User: The target is a Roadblock/LC7 domain-containing protein from a Nitrosopumilaceae archaeon.

Target sequence: MLSLLPAQITETLDKECAKWLKRSNVIFIRVLNPLGRPVSGGFKDKAPKMSKEREKTLFSQLRLDSTMRKEFNEYLGELDYTIAKRKKMTVISVPITDYLVVVAVKNEENAKKLAEKLIIKFGKIFA

Starting binder: MTNFEQAIAILKKTLSGMNKLRPLSAALEKRLQDAKRLTRNFIEHFEEKVRQGETGDSDDDKHDIAIALIQSIYLYEKIRARVEELREEARQ

Predicted structure:
Amino acid sequence: MLSLLPAQITETLDKECAKWLKRSNVIFIRVLNPLGRPVSGGFKDKAPKMSKEREKTLFSQLRLDSTMRKEFNEYLGELDYTIAKRKKMTVISVPITDYLVVVAVKNEENAKKLAEKLIIKFGKIFA
Amino acid sequence: MTNFEQAIAILKKTLSGMNKLRPLSAALEKRLQDAKRLTRNFIEHFEEKVRQGETGDSDDDKHDIAIALIQSIYLYEKIRARVEELREEARQ
Repeated sequence: MLSLLPAQITETLDKECAKWLKRSNVIFIRVLNPLGRPVSGGFKDKAPKMSKEREKTLFSQLRLDSTMRKEFNEYLGELDYTIAKRKKMTVISVPITDYLVVVAVKNEENAKKLAEKLIIKFGKIFA
Repeated sequence: MTNFEQAIAILKKTLSGMNKLRPLSAALEKRLQDAKRLTRNFIEHFEEKVRQGETGDSDDDKHDIAIALIQSIYLYEKIRARVEELREEARQ
């Protein structure tokens, strides 16, 4: 069975994601389980509309990419985060255990600092 | 067989293959144990769906099955290939 998240962990994830969604430049934050399904987070109210099917495809791709990158841990060390800079937004992915935290931001000049904050905040929740 | 049952059978075969691998390094052992844990978690998840009477016929279910199979098979094949590579290097 996929790890069932205790209700307290789920509530803590929801509260932390809600804080991230209040940041003016955040478009969405999601916590993805090993199947790439969101278990926490959401989109900001005015975020670009994407069908549920396209959202599922995006998150599945990010989930699979995170899994495939583990092959090189032996050579490069464990992966802390990835940053994908797109013309419209920056997508930050942080693997924590078998879960993946994904944040999309606009006009972010310091994605590294955001990724480091994500590691600290969500790492403590899954600890 | 339902779609979930077919997925479970494939995942169990993949896990059986993982269990036969004998890694030569601590790093590869960790990769293998992580891959086994993930695969067991997928099996348990789909077994619970079967116990609840679900068949796996919806598009969402088929998508979940595909994501689980892709990950477990990919990890197994990459780890297996690395184990063989190290064995060949040791023979050289």

Model: All structures and changes in binding discussed here come from computation, not measurement.

User: Would you expect A68V in the binder to destabilise the complex?

Model: Yes, the complex is likely destabilised. On binder helix 3, A68 only grazes target L35, whereas valine packs against it. Binder H45 also reaches L35, while binder D64 loses its packing on target R37. The branched side chain may crowd its neighbours, though the contacts give no clear explanation.

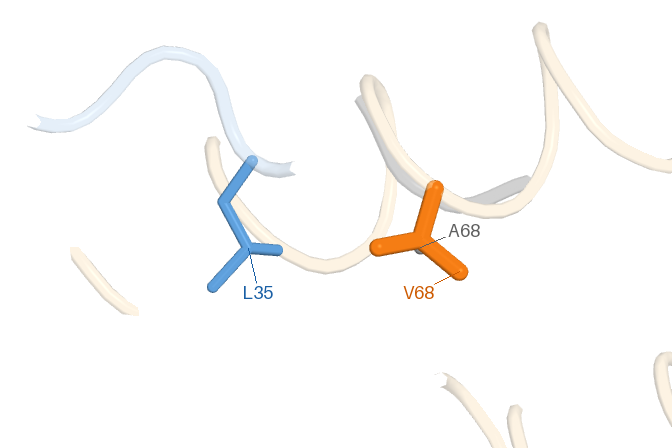
A68V beside target L35, with the old side chain gray, the new one orange and the target blue. Each close-up shows one of several predicted models, with close polar atoms joined by dashes; the discussion ignores those that don't recur across predictions.

User: Is D60E+D64E better, worse or the same as the starting design?

Model: Far worse, by prediction. On helix 3, E60 keeps the salt bridge to target K56. E64 still touches target L35 but loses the packing and salt bridge with target R37. The longer acid may fit poorly there, although this mutant cannot separate the two substitutions.

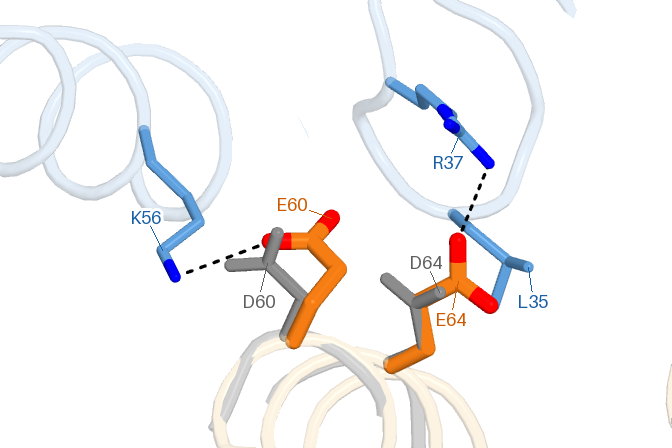
D60E+D64E with target L35, R37 and K56.

User: I need a binder at least as good as the start. Does R37Q+Y74F clear that bar?

Model: Yes, it is predicted to roughly match it. Binder position 37, on helix 2, gives up its salt bridge to target D98, while F74 on helix 3 packs against target M68 as tyrosine did. Neither that bridge nor the hydroxyl seems essential. The start remains the current lead.

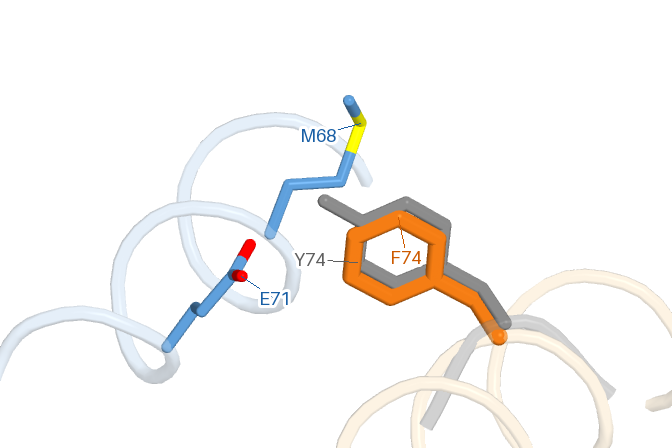
Y74F with target M68 and E71.

User: Is E44K+Q71M likely to destabilise the complex?

Model: Yes, probably by a lot. On helix 2, K44 loses a marginal contact with target M1. Binder Q71, on helix 3, hydrogen-bonds to target T67 and the backbone of P34. Methionine makes neither bond, packing on target R63 and L64 instead. Those lost bonds are the likelier cause, and a new salt bridge from binder D60 to target R37 does not compensate.

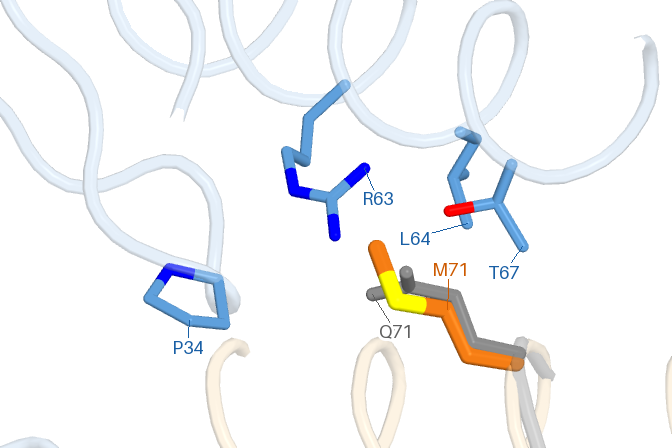
Q71M with target P34, R63, L64 and T67.

User: How does L38E+K78R compare with the current lead?

Model: It is expected to bind far worse. R78 on helix 3 retains lysine's packing and salt bridge with target E71. On helix 2, L38 packed against target P34, and glutamate trades that for a negative charge near target D98. Lost packing and repulsion could explain the drop.

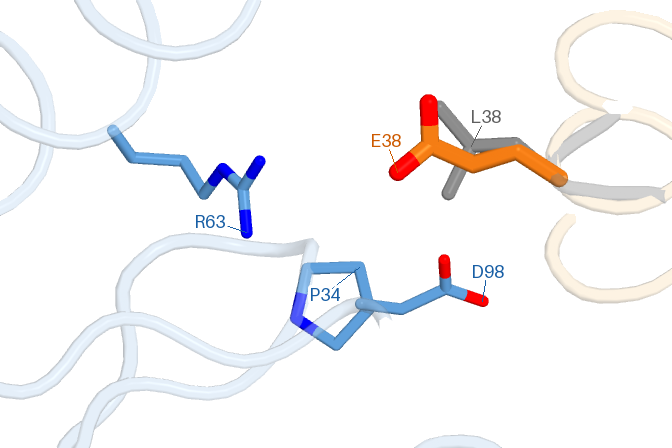
L38E with target P34, R63 and D98.

User: Does R31Q at least match the current lead?

Model: Yes, and it is predicted to surpass it. On helix 2, arginine packed on target E71 and formed a salt bridge with E74. Glutamine instead hydrogen-bonds to the backbone of target K70 and E74 and packs on N73, while binder L28 gains contact with E74. The shorter, neutral side chain may seat the helix better, even though binder D34 and D60 now approach target acids. This mutant becomes the current lead.

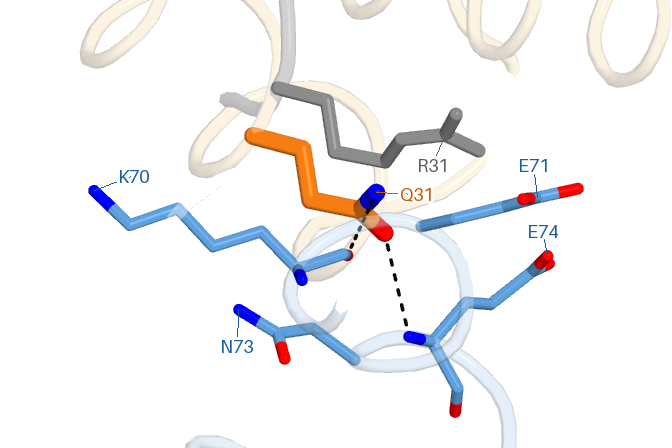
R31Q with target K70, E71, N73 and E74.

User: Would you expect A68D to destabilise the complex?

Model: Yes, likely severely, and no reliable bound arrangement emerges. Aspartate would put a charge beside hydrophobic target L35. Since valine also fared worse, this spot seems to suit a small, nonpolar residue.

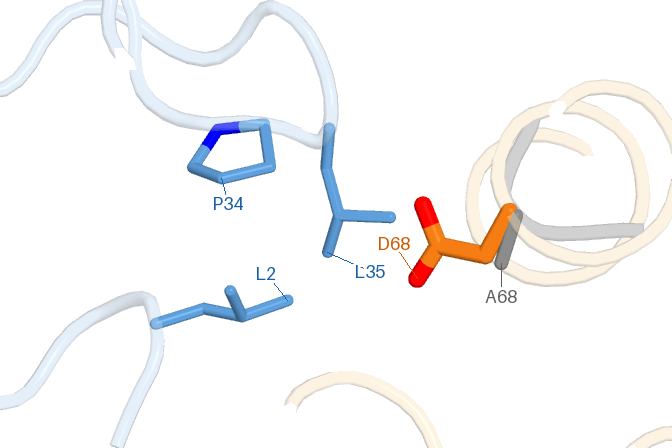
A68D, laid onto the earlier design's pose, with target L2, P34 and L35.

User: Is L86I better, worse or the same?

Model: About the same in predicted binding. Both isomers on helix 3 only brush target E74, so their shape probably matters little. Binder K30 gains contact with target E78, without evident benefit.

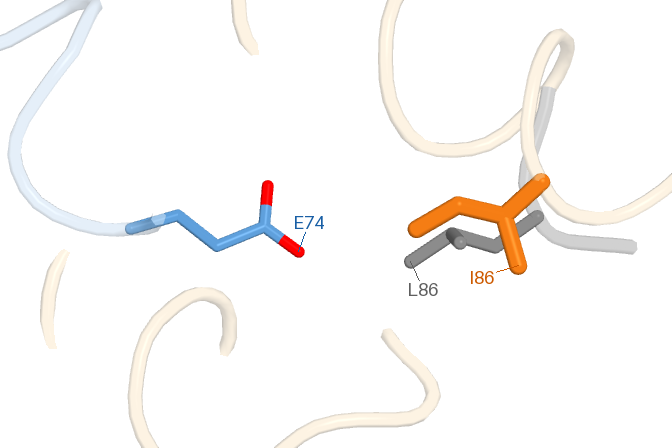
L86I near target E74.

User: Does A27G+I67M meet the standard of the current lead?

Model: Yes, the prediction puts it ahead. On helix 3, M67 keeps isoleucine's contacts with target L35 and L64 and adds S60 and R63, so its flexible chain may fill this space better. On helix 2, glycine largely gives up alanine's contact with target E74, which binder Q31 now packs against. Binder D60 also leaves the like-charged target E53. The substitutions share the credit, and both join R31Q in the current lead.

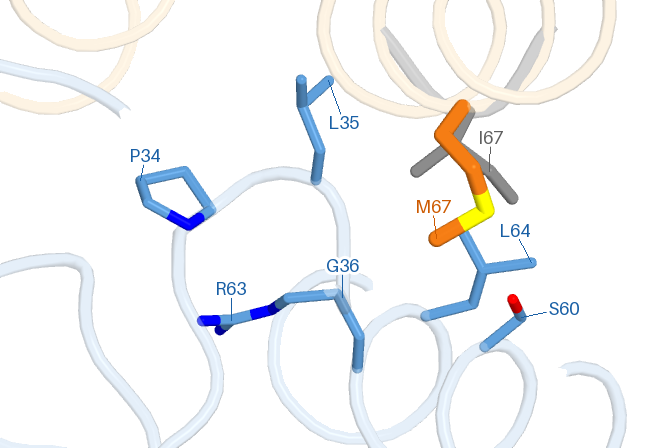
I67M with target L35, S60, R63 and L64.

User: Should L28H make the complex less stable?

Model: Yes, it likely does. Histidine on helix 2 keeps leucine's packing on target E74 and adds a hydrogen bond, but binder Q31 loses its contacts with target N73 and E74. The new bond may come at the expense of better ones.

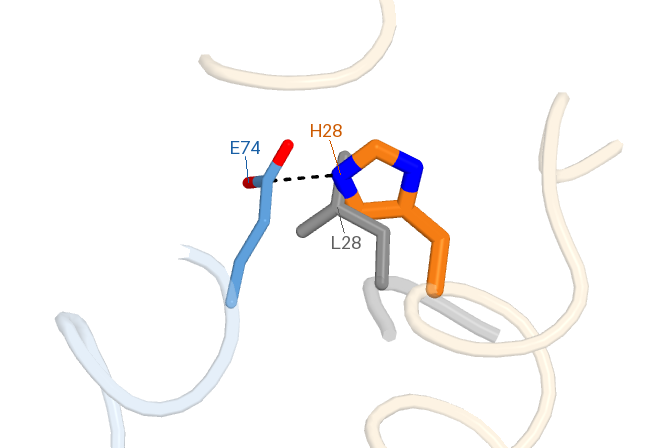
L28H beside target E74.

User: Where does H63K+K78R stand against the current lead?

Model: Worse, as modelled. On helix 3, K63 still packs on target K56 and bonds to its backbone, but loses histidine's hydrogen bond to target S60. R78 keeps the bridge to target E71, while binder L28 and Q31 lose contacts. Two lysines side by side may be unfavorable, but neither substitution is tested alone.

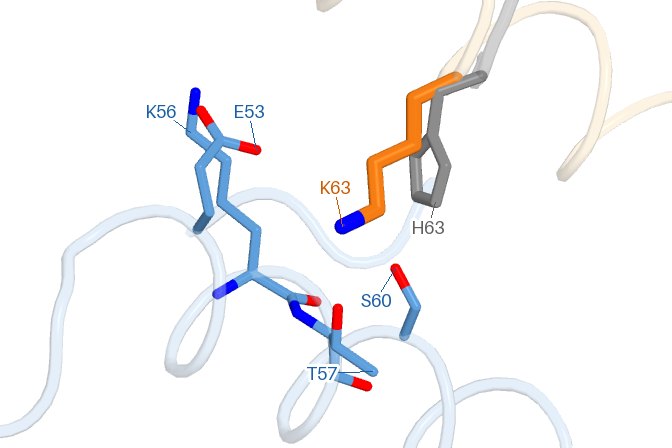
H63K with target E53, K56, T57 and S60.

User: Is Q71L at least as good as the current lead?

Model: No, it is predicted to fall far short. Leucine packs on target R63, L64 and T67 but cannot hydrogen-bond to T67 or the P34 backbone, and binder L28 and Q31 lose contacts too. This single substitution suggests that packing cannot replace glutamine's amide.

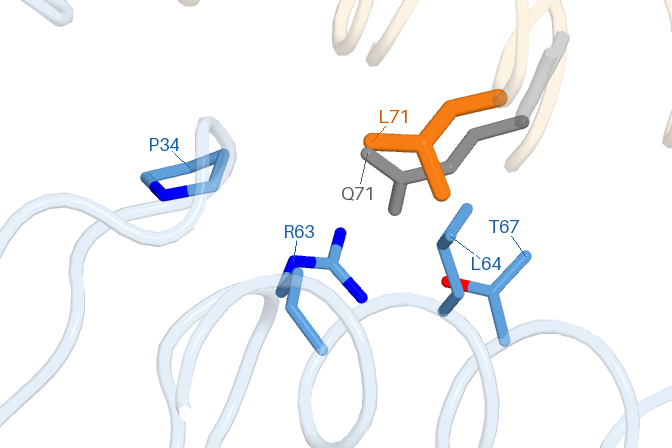
Q71L with target P34, R63, L64 and T67.

User: Would D60E alone destabilise the complex?

Model: No, stability likely stays about the same. The salt bridge simply moves from target K56 to target R37. That points to D64E as the main problem in the earlier pair, though the background has since changed.

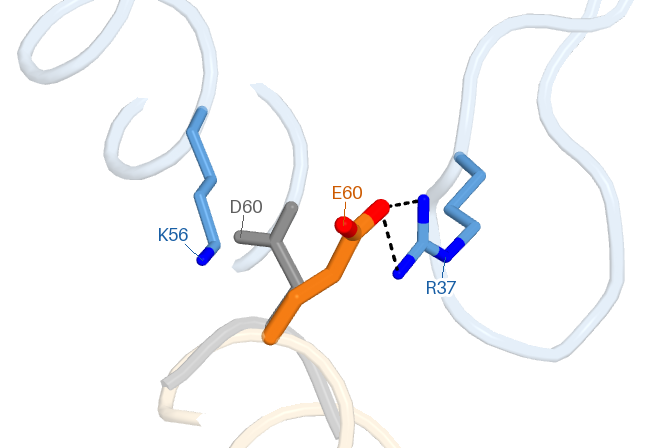
D60E with target R37 and K56.

User: Is Q71Y better, worse or the same?

Model: Far worse in the prediction, with no dependable binding pose. The ring is probably too large, and wrongly shaped, to reproduce glutamine's bonds to target P34 and T67.

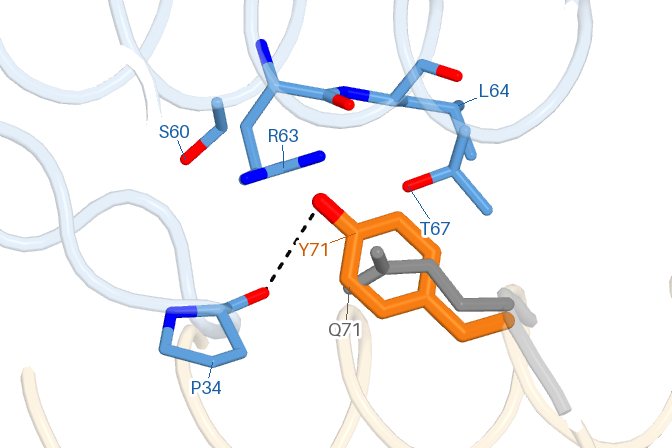
Q71Y with target P34, S60, R63, L64 and T67.

User: Does G27A+Q31R keep up with the current lead?

Model: No, it is expected to fall short. Restoring both original residues brings back alanine's packing and arginine's salt bridge on target E74, but removes Q31's backbone bonds to target K70, E71 and E74. M67 is still present, so the G27 and Q31 pair appears to contribute in its own right.

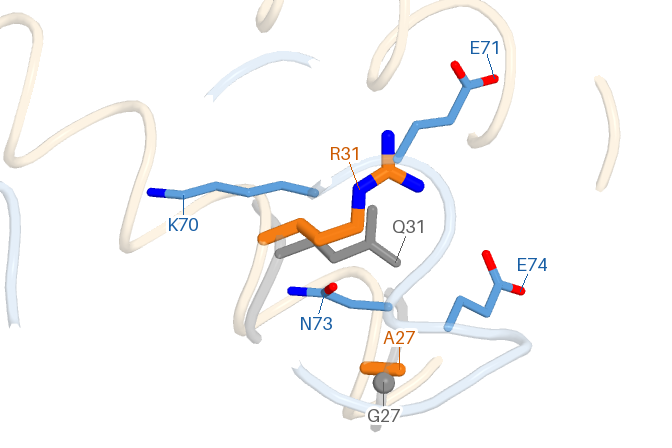
G27A+Q31R with target K70, E71, N73 and E74.

User: Do you expect D34H+L38Y to destabilise the complex?

Model: Yes, likely to a large degree. On helix 2, H34 removes an acid near target E78 and packs on target K70. Y38 touches target D98 but loses P34, and binder L28 and Q31 shed contacts. Both mutants that replace L38 lose P34 and fare badly, which suggests this packing matters, though each carries a second substitution.

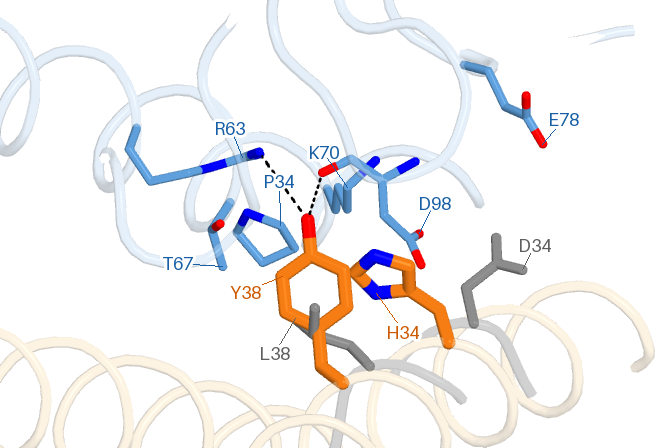
D34H+L38Y with target P34, K70, E78 and D98.

User: How does I70T compare?

Model: Predicted binding is about the same. In the current lead, this helix 3 position only skims target L64, as does threonine, so a smaller, polar residue seems to cost little.

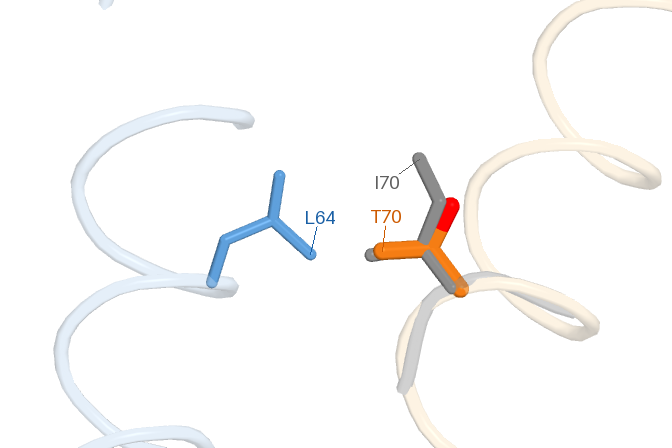
I70T near target L64.

User: Does D60Q clear the bar set by the current lead?

Model: Yes, it is predicted to roughly match it. Glutamine loses the salt bridge to target K56 and rests against target R37, so the charge here looks dispensable. The current lead stays.

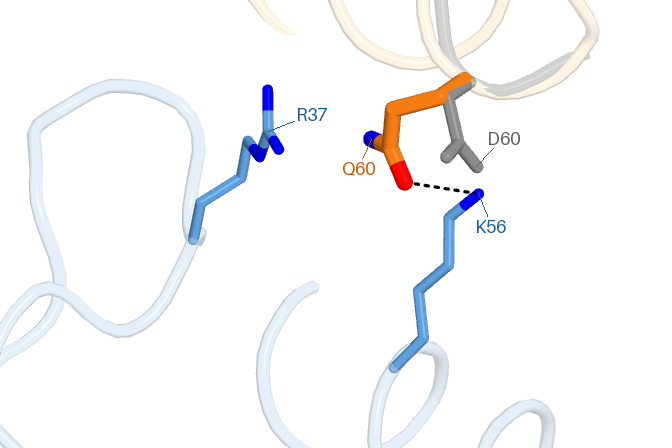
D60Q with target R37 and K56.

User: Which design is best overall, and what does this target want?

Model: The best carries A27G+R31Q+I67M. It is predicted to bind far better than the start, with a confidently modelled interface.

Final binder: MTNFEQAIAILKKTLSGMNKLRPLSAGLEKQLQDAKRLTRNFIEHFEEKVRQGETGDSDDDKHDIAMALIQSIYLYEKIRARVEELREEARQ

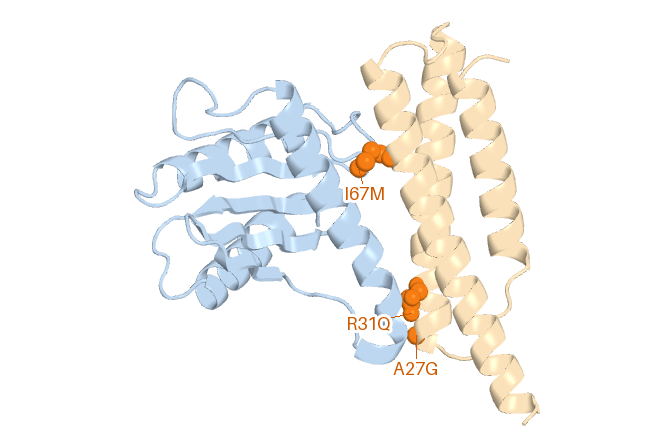
The final complex, with the target pale blue, the binder pale orange and the changed side chains as orange spheres.

The predictions favor glutamine at binder position 71, bonding to target T67 and the P34 backbone, with nonpolar packing around it: binder L38 and F42 on target P34, and binder M67 on target L35 and L64. They also favor binder Q31 against the backbone of target K70, E71 and E74, accompanied by G27 and L28. Binder position 68 does best as alanine. On evidence from paired substitutions, a short acid at 64 facing target R37 and histidine at 63 facing target S60 look worth keeping. Binder positions 37, 60, 70 and 86 tolerate the changes tried, and 74 accepts phenylalanine.

The predictions disfavor hydrophobic or aromatic replacements at binder position 71, bulk or charge at 68, histidine at 28, and probably an acid or large ring at 38.